Engineer: The target is a cupin from Armatimonadota, possibly just one domain of it: MDAKAYCWTDVEEDSPIALLTRRKIQGEQILLANVRLTEGCHVALHQHVSEQMAILVTGHVRWTIGADGDPAQYQLEMRGGEVLHLPSLIWHGVDALADTHFIDVLSPPGAMGVDSQKS

The starting binder is this antibody Fv: VH: EVQLVESGGGLVQPGGSLRLSCAASGFTISNSQIHWVRQAPGKGLEWVAYIAVSGDLTYYADSVKGRFTISADTSKNTAYLQMNSLRAEDTAVYYCARVYYGGREGSGPDYYWGQGTLVTVSS VL: DIQMTQSPSSLSASVGDRVTITCRASQSISSNLAWYQQKPGKAPKLLIYSASKLQSGVPSRFSGSRSGTDFTLTISSLQPEDFATYYCQQEHRFPFTFGQGTKVEIK

The predicted pose of the binder on its target:
Amino acid sequence: MDAKAYCWTDVEEDSPIALLTRRKIQGEQILLANVRLTEGCHVALHQHVSEQMAILVTGHVRWTIGADGDPAQYQLEMRGGEVLHLPSLIWHGVDALADTHFIDVLSPPGAMGVDSQKS
Amino acid sequence: EVQLVESGGGLVQPGGSLRLSCAASGFTISNSQIHWVRQAPGKGLEWVAYIAVSGDLTYYADSVKGRFTISADTSKNTAYLQMNSLRAEDTAVYYCARVYYGGREGSGPDYYWGQGTLVTVSS
Amino acid sequence: DIQMTQSPSSLSASVGDRVTITCRASQSISSNLAWYQQKPGKAPKLLIYSASKLQSGVPSRFSGSRSGTDFTLTISSLQPEDFATYYCQQEHRFPFTFGQGTKVEIK
């Protein structure tokens, strides 16, 4: 397998939920997602096996960390230049308080929260 | 079965107030996004308001900002639209809608719409 | 606010015809565009999301496409049950806005 260069504008864009677009580049062990949220975007609480680094390039968000109804649940706000480490299976959700640009890194590759399967 | 049932519509005079209810069953609204969309008789659809219940985040159309308030009561599994300072142009069928982002990747969102409730603002 | 200019406002077509409805956004909305069908006396039904993705349970004769800020709904072979009004909606930024609608009448 050889190295491959990408340009984000050539990567297919989708809108899995309102107020959100993303472009994905998937390697064997890493998923890279370029995600843009417009103000008011809500990503509901979810969890996934993949460990995630959420790199906030620009913008302002409020994370909710912890399961619904858990007394240890908390919120934190982040602005451009900050990174959140989300360990495997931690419950998390996010609200965009302004237009926001994330680069998300997931390992292993897998469904992101916006792709959640309903049981 | 997922259902949304609107109620509270009726005839009201200009300047009056009315509270619409959107009662949910078959799902819990605490993690939901609820919209109100209206349609004047013989006219097109107009988005009115939005609430992300768990995030306490609300947005409104310019035409209703300052007059309408969307809210939710999770203990009653019900969303509300408080409409104040009503005007003749607010006459419409009001739908509540829930967007559900479940299912397999590629299956798309499910929109659950109520049957609508008619609000008539007339002197 | 983002304005959605939908055309035509109405059209008449025969069963089997190819029908095309367009929406233009007043500014970039990326792929945050949905198409709805509404029959008289009923709530709207989602047909297309993400500009081009077919909602589950929607017949494959419906398709959506995007070129910049121009969006198109196509019905490849019109059926009698497709008599309805169609709306586009941008879901890129609040306030969400709809096109004014296109009434499709079957001859």
């Amino acid at each position: 397998m050889d190295a491959k260069a990408y340009c984000w504008t050539d990567v297919e864009e989708d809108s899995p939920i309102a107020l959100l677009t993303r472009r994905k580049i998937q390697g064997e062990q890493i998923l890279l997602a370029n995600v843009r949220l417009t103000e008011g975007c809500h990503v509901a609480l979810h969890q996934h096996v993949s460990e995630q680094m959420a790199i906030l390039v620009t913008g302002h968000v409020r994370w909710t960390i912890g399961a619904d109804g858990d007394p240890a649940q908390y919120q934190l706000e982040m602005r451009g230049g900050e990174v959140l480490h989300l360990p495997s299976l931690i419950w998390h959700g996010v609200d965009a308080l302004a237009d926001t640009h994330f680069i998300d890194v997931l390992s292993p590759p897998g469904a992101m929260g916006v792709d959640s399967q309903k049981s | 079965e997922v259902q949304l049932v609107e109620s509270g519509g009726g005839l009201v005079q200009p300047g009056g107030s009315l509270r619409l209810s959107c009662a949910a069953s078959g799902f819990t609204i605490s993690n939901s996004q609820i919209h109100w969309v209206r349609q004047a008789p013989g006219k097109g659809l107009e988005w009115v308001a939005y609430i992300a219940v768990s995030g306490d985040l609300t947005y409104y159309a310019d035409s209703v900002k300052g007059r309408f308030t969307i809210s939710a009561d999770t203990s009653k599994n019900t969303a509300y639209l408080q409409m104040n300072s009503l005007r003749a142009e607010d006459t419409a069928v009001y739908y509540c809608a829930r967007v559900y982002y479940g299912g397999r990747e590629g299956s798309g969102p499910d929109y659950y719409w109520g049957q609508g409730t008619l609000v008539t603002v007339s002197s | 606010d983002i304005q959605m200019t939908q055309s035509p406002s109405s059209l008449s077509a025969s069963v089997g015809d190819r029908v095309t409805i367009t929406c233009r956004a007043s500014q970039s909305i990326s792929s945050n565009l949905a198409w709805y069908q509404q029959k008289p006396g009923k709530a709207p039904k989602l047909l297309i999301y993400s500009a081009s993705k077919l909602q589950s349970g929607v017949p494959s004769r419906f398709s959506g496409s995007r070129s910049g800020t121009d969006f198109t709904l196509t019905i490849s072979s019109l059926q009698p049950e497709d008599f309805a009004t169609y709306y586009c909606q941008q879901e890129h930024r609040f306030p969400f806005t709809f096109g004014q609608g296109t009434k499709v009448e079957i001859k």

Where does it sit?

Analyst: The structures and effects here all come from prediction, with no binding measurements behind them. H: and L: mark the binder's heavy and light chains, each numbered sequentially, and residues without a prefix are the target's. The light chain lies along the target's Glu13 to Leu20 stretch and reaches Thr38 and Asp99. H:CDR1 and H:CDR2 meet the region from Glu39 to His42, while H:CDR3 reaches Ile17, Ala18 and the tail around Lys118.

Engineer: H:Tyr100, in CDR3, packs against Lys118. Does changing H: tyrosine 100 to arginine weaken or strengthen binding?

Analyst: It strengthens predicted binding, and this variant becomes the current lead. The arginine only grazes Gln117, and hydrogen bonds from H:Gln33 to the His42 backbone and from L:Asn32 to the Leu20 backbone disappear. These contacts don't explain the gain.

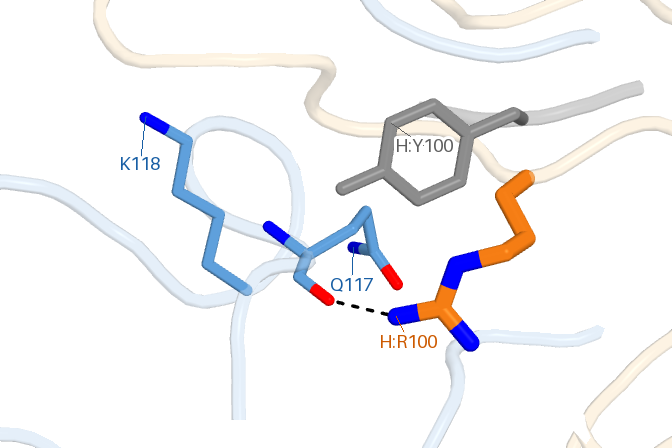
H: tyrosine 100 to arginine near Gln117 and Lys118, with the old side chain gray, the new one orange and target residues blue. These views use one predicted model apiece and draw its polar contacts as dashes; only those that persist from model to model count as bonds in the text.

Engineer: Next door, H:Tyr101 now just brushes Ile17 and Gln117. How does H: tyrosine 101 to arginine affect recognition?

Analyst: Predicted recognition suffers badly. The arginine skims Ile17, Gln117, Lys118 and Ser119 without settling on any. A second positive charge beside H:Arg100, close to the target's Lys118, may be unwelcome.

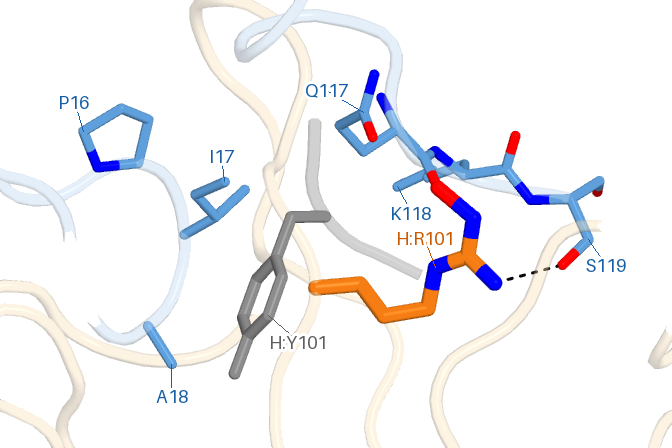
H: tyrosine 101 to arginine, with Ile17, Gln117, Lys118 and Ser119.

Engineer: Take that same lightly touching tyrosine. Is H: tyrosine 101 to histidine better, worse or the same as the current lead?

Analyst: About the same in the model, so it isn't kept. Histidine packs on Gln117. H:Gln33 and H:Ser54 gain hydrogen bonds to His42, while H:Ser30 loses one to Asp68. A mostly neutral ring seems acceptable where arginine is not.

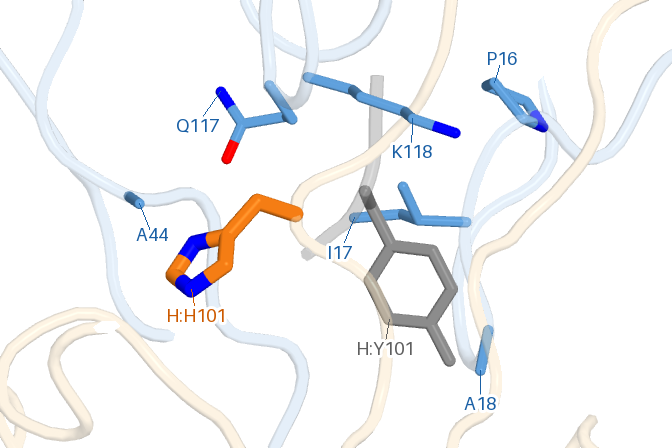
H: tyrosine 101 to histidine, with Ile17, Ala44, Gln117 and Lys118.

Engineer: L:Phe96, in CDR3, rests on Ala18 and Leu19. Does L: phenylalanine 96 to tyrosine make the binder stick better?

Analyst: No, it makes predicted binding worse. Tyrosine keeps Leu19 but loses Ala18. Hydrogen bonds to His42 and Leu20 return elsewhere, and the one from H:Ser30 to Asp68 goes. This nonpolar patch probably has little room for a hydroxyl, which is costly to bury without a partner.

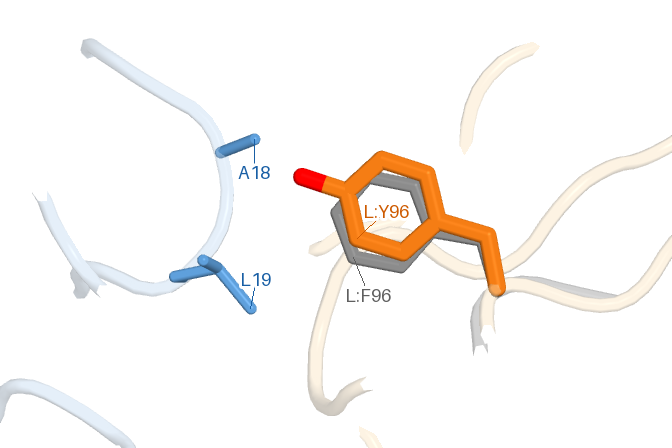
L: phenylalanine 96 to tyrosine beside Ala18 and Leu19.

Engineer: H:Arg104, in CDR3, has no consistent contact with the target. Does H: arginine 104 to proline weaken or strengthen binding?

Analyst: Neither; predicted binding is steady, and the current lead stays. Proline packs against His46 and Trp91. Its ring suits aromatic neighbours, but that contact alone brings no clear benefit.

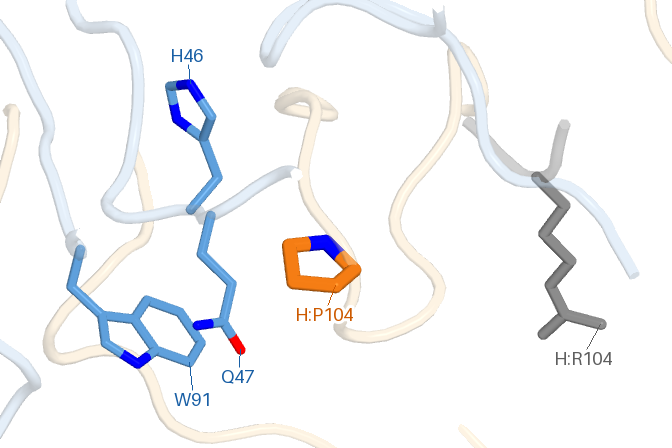
H: arginine 104 to proline near His46 and Trp91, with the old binder laid onto the new pose.

Engineer: H:Tyr50, in CDR2, hydrogen-bonds to the Gly40 backbone, and H:Gly103 grazes Asp115 and Ser116. What happens to recognition with H: tyrosine 50 to phenylalanine plus H: glycine 103 to valine?

Analyst: It suffers heavily in the prediction. Phenylalanine lacks the hydroxyl for that bond and hardly reaches Gly40, and valine only brushes Gln117. H:Gln33 regains its bond to His42. The missing hydroxyl could be responsible, or a branched residue restricting the CDR3 loop, but this variant can't separate them.

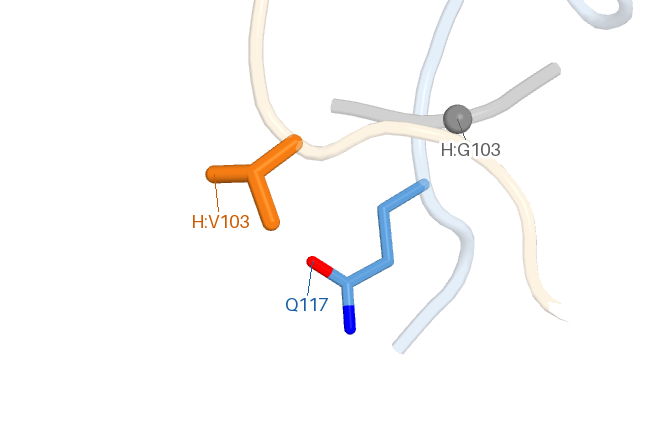
H: glycine 103 to valine near Gln117, with the old binder laid onto the new pose.

Engineer: H:Asn31, in CDR1, packs on Ala44 and Leu45 and hydrogen-bonds to the Leu45 backbone. Suppose H: asparagine 31 to tyrosine comes with H: tyrosine 50 to arginine, again replacing the Gly40 partner. Better, worse or the same?

Analyst: Worse, as modelled. Arginine preserves the bond to Gly40. The new tyrosine leaves Ala44 and Leu45 to pack on and hydrogen-bond with Asp68, which H:Ser30 releases. Either mutation may be at fault, so keeping a donor for Gly40 is no guarantee.

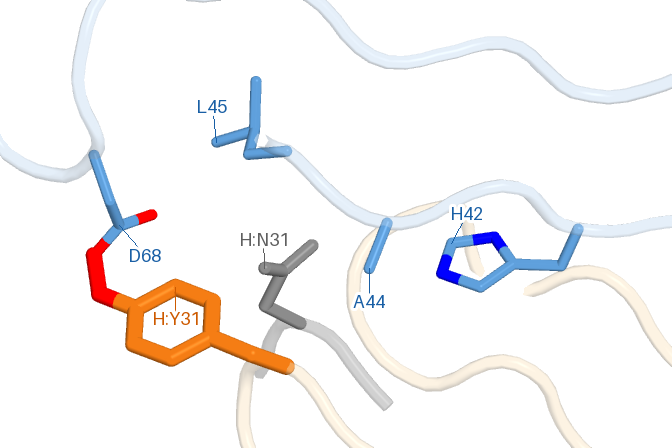
H: asparagine 31 to tyrosine, with His42, Ala44, Leu45 and Asp68.

Engineer: L:Arg93, in CDR3, lies against Thr38 and forms a salt bridge with Asp99. Does L: arginine 93 to histidine help the binder stick?

Analyst: No, predicted binding is far worse. The model no longer places the binder reliably, so there are no new contacts to trust. Histidine is shorter and mostly uncharged, which suggests that arginine's reach and charge toward Asp99 help anchor the complex.

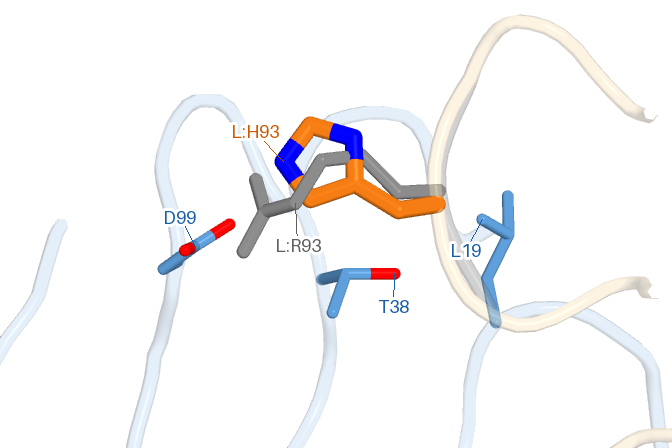
L: arginine 93 to histidine, with Leu19, Thr38 and Asp99.

Engineer: H:Ser32, in CDR1, makes only glancing contact with His42. Does H: serine 32 to lysine weaken or strengthen binding?

Analyst: It weakens binding in the model. Lysine packs on Ser119 at the target's tail and finds no acidic partner. A long, positive side chain may be a poor fit near that tail, which already carries Lys118.

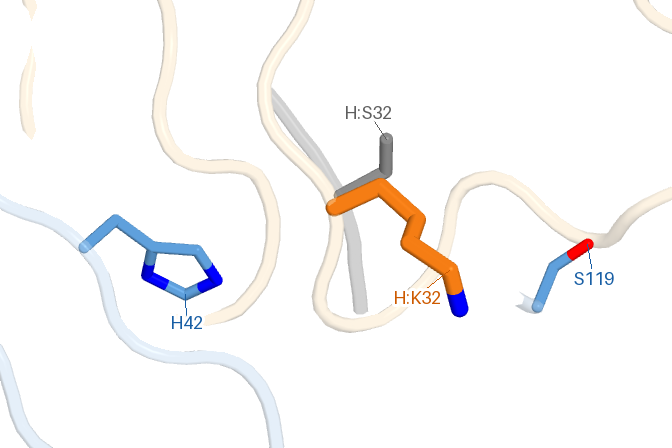
H: serine 32 to lysine, with His42 and Ser119.

Engineer: H:Gly106 makes no lasting contact, while L:Ser31, in CDR1, hydrogen-bonds to Glu13 through both backbone and side chain. How does recognition respond to H: glycine 106 to alanine with L: serine 31 to glutamate?

Analyst: Predicted recognition suffers. Alanine stays off the target too. Glutamate loses the serine's bonds and presses against Glu13 and Asp14, though H:Gln33 regains its His42 bond. Repulsion from this acidic stretch is a plausible cause, but an effect of alanine on the loop can't be excluded.

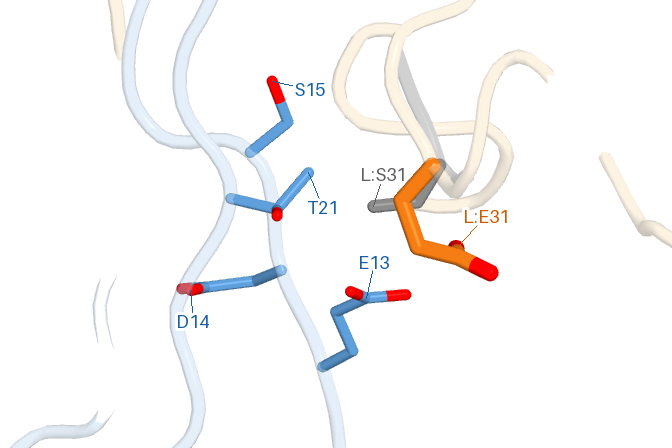
L: serine 31 to glutamate, with Glu13, Asp14, Ser15 and Thr21.

Engineer: L:Ser50, in CDR2, packs on Ser15 and hydrogen-bonds to its backbone. How does L: serine 50 to glycine compare with the current lead?

Analyst: It is predicted to be about the same, and isn't adopted. Glycine keeps only a faint touch on Ser15, while the H:Ser54 backbone gains a bond to Gln75. The serine's bond may be dispensable, or the gain elsewhere may offset it.

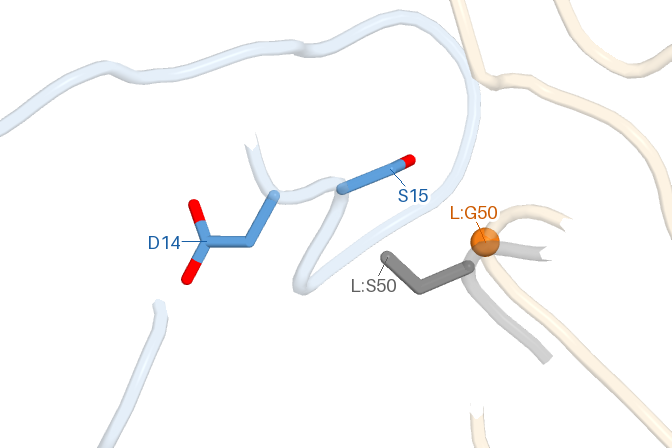
L: serine 50 to glycine beside Asp14 and Ser15.

Engineer: H:Val53, in CDR2, has no stable contact, and H:Tyr101 still grazes Ile17 and Gln117. Does H: valine 53 to threonine with H: tyrosine 101 to methionine make the binder stick better?

Analyst: Yes, it improves predicted binding, and both mutations enter the current lead. Threonine remains off the target, while methionine packs on Ala44. H:Arg104 now rests on Trp91, the H:Ser54 backbone bonds to Gln75, and L:Asn32 recovers its Leu20 bond. A flexible, nonpolar side chain may reach Ala44 more easily than a ring or a charged one, though threonine could contribute indirectly.

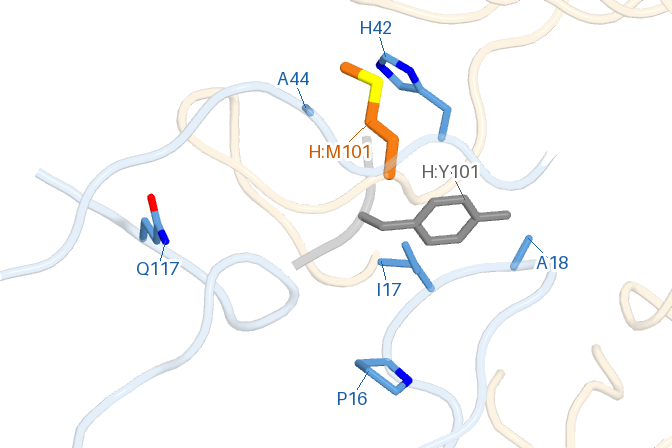
H: tyrosine 101 to methionine, with Ile17, His42, Ala44 and Gln117.

Engineer: L:Ser30, in CDR1, lightly touches Glu13 and Thr21. Does L: serine 30 to aspartate weaken or strengthen binding?

Analyst: Neither; computed binding holds steady, and the serine stays. Aspartate packs on both residues, bringing its charge near Glu13. Bonds from H:Asn31 to Asp68 and L:Asn32 to Leu20 drop out. Closer packing may offset the repulsion, so an acid near Glu13 isn't always costly.

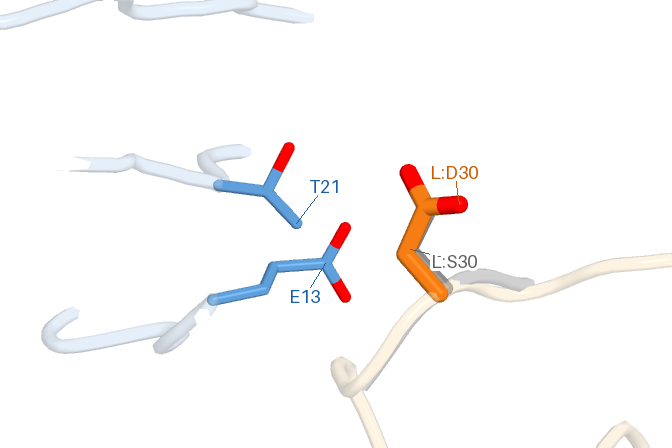
L: serine 30 to aspartate beside Glu13 and Thr21.

Engineer: H:Arg104 rests on Trp91, and H:Gly106 is off the target. L:Asn32 hydrogen-bonds to Ser15 and the Leu20 backbone, and the L:His92 backbone bonds to Thr38. What happens to recognition with H: arginine 104 to proline, H: glycine 106 to threonine, L: asparagine 32 to proline and L: histidine 92 to lysine together?

Analyst: Predicted recognition improves, and all four join the current lead. H:Pro104 packs on His46 and Trp91, and its backbone bonds to Lys118. H:Thr106 makes no regular contact. L:Pro32 trades hydrogen bonds for packing on Ser15 and Thr21, and L:Lys92 keeps the backbone bond to Thr38. Glu13 gains a bond from L:Ser30 and loses its salt bridge with framework residue L:Arg66. The prolines may stiffen their loops in useful shapes, but H:Pro104 alone was neutral in an earlier background, and no single mutation can take the credit.

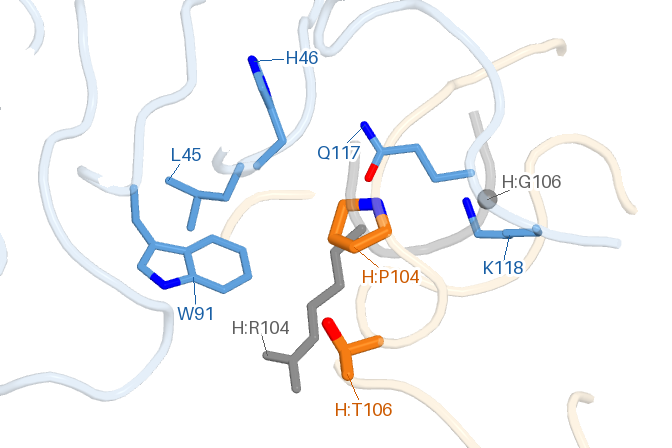
H: arginine 104 to proline and H: glycine 106 to threonine, with His46, Trp91, Gln117 and Lys118.

Engineer: L:Lys53, in CDR2, just reaches Asp14. Is L: lysine 53 to arginine better, worse or the same?

Analyst: Worse in the prediction, so lysine stays. Arginine packs on Asp14 and forms a salt bridge with it, but also approaches the target's Arg22. Across the interface, H:Asn31 loses bonds to His42 and Asp68, and H:Met101 comes off His42, although new contacts form with Ala44, His42 and Arg62. The repulsion and rearrangement may outweigh the salt bridge.

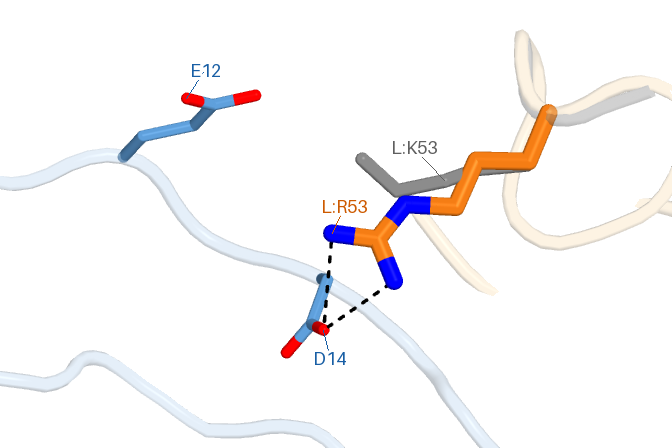
L: lysine 53 to arginine near Glu12 and Asp14.

Engineer: Which design comes out best overall?

Analyst: The one carrying H:Thr53, H:Arg100, H:Met101, H:Pro104, H:Thr106, L:Pro32 and L:Lys92. It is predicted to bind far better than the start, with a confidently modelled interface. Its sequence is: VH: EVQLVESGGGLVQPGGSLRLSCAASGFTISNSQIHWVRQAPGKGLEWVAYIATSGDLTYYADSVKGRFTISADTSKNTAYLQMNSLRAEDTAVYYCARVRMGGPETSGPDYYWGQGTLVTVSS VL: DIQMTQSPSSLSASVGDRVTITCRASQSISSPLAWYQQKPGKAPKLLIYSASKLQSGVPSRFSGSRSGTDFTLTISSLQPEDFATYYCQQEKRFPFTFGQGTKVEIK

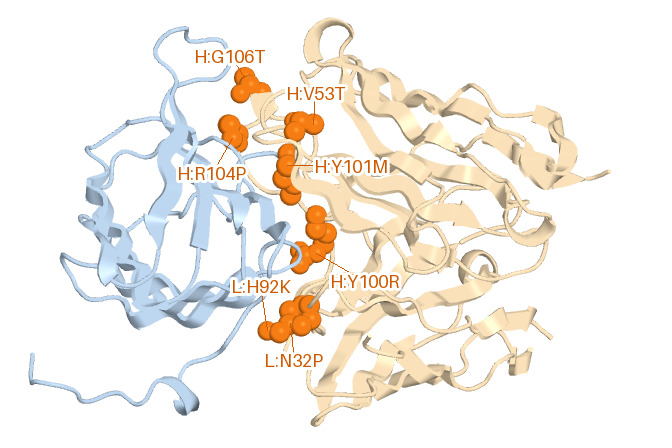
The whole final complex, with the target pale blue, the binder pale orange and side chains that differ from the start as orange spheres.

Engineer: So what does this target want from a binder?

Analyst: On the light chain, the predictions favor a long, positive side chain at L:93 for Asp99, and nonpolar rings at L:94 and L:96 over Leu19. Small hydrogen-bonding residues at L:30 and L:31 serve Glu13, though L:30 tolerates aspartate.

On the heavy chain, they favor keeping H:Tyr50 against Gly40, H:Asn31 by His42 and Leu45, and H:Gly103 by the tail, although those were only changed in pairs. In the final model, H:Arg100 bonds to the backbone at Ser15, Pro16 and Ala18, and H:Asp110 pairs with Lys118. Flexible, nonpolar H:Met101 covers His42 and Ala44, and compact H:Pro104 meets His46 and Trp91; both arrived alongside other mutations.

The predictions argue against positive charge at H:32 or H:101, a hydroxyl at L:96, histidine at L:93, arginine at L:53 and, less certainly, an acid at L:31. They favor a new contact only when the surrounding interface accommodates it.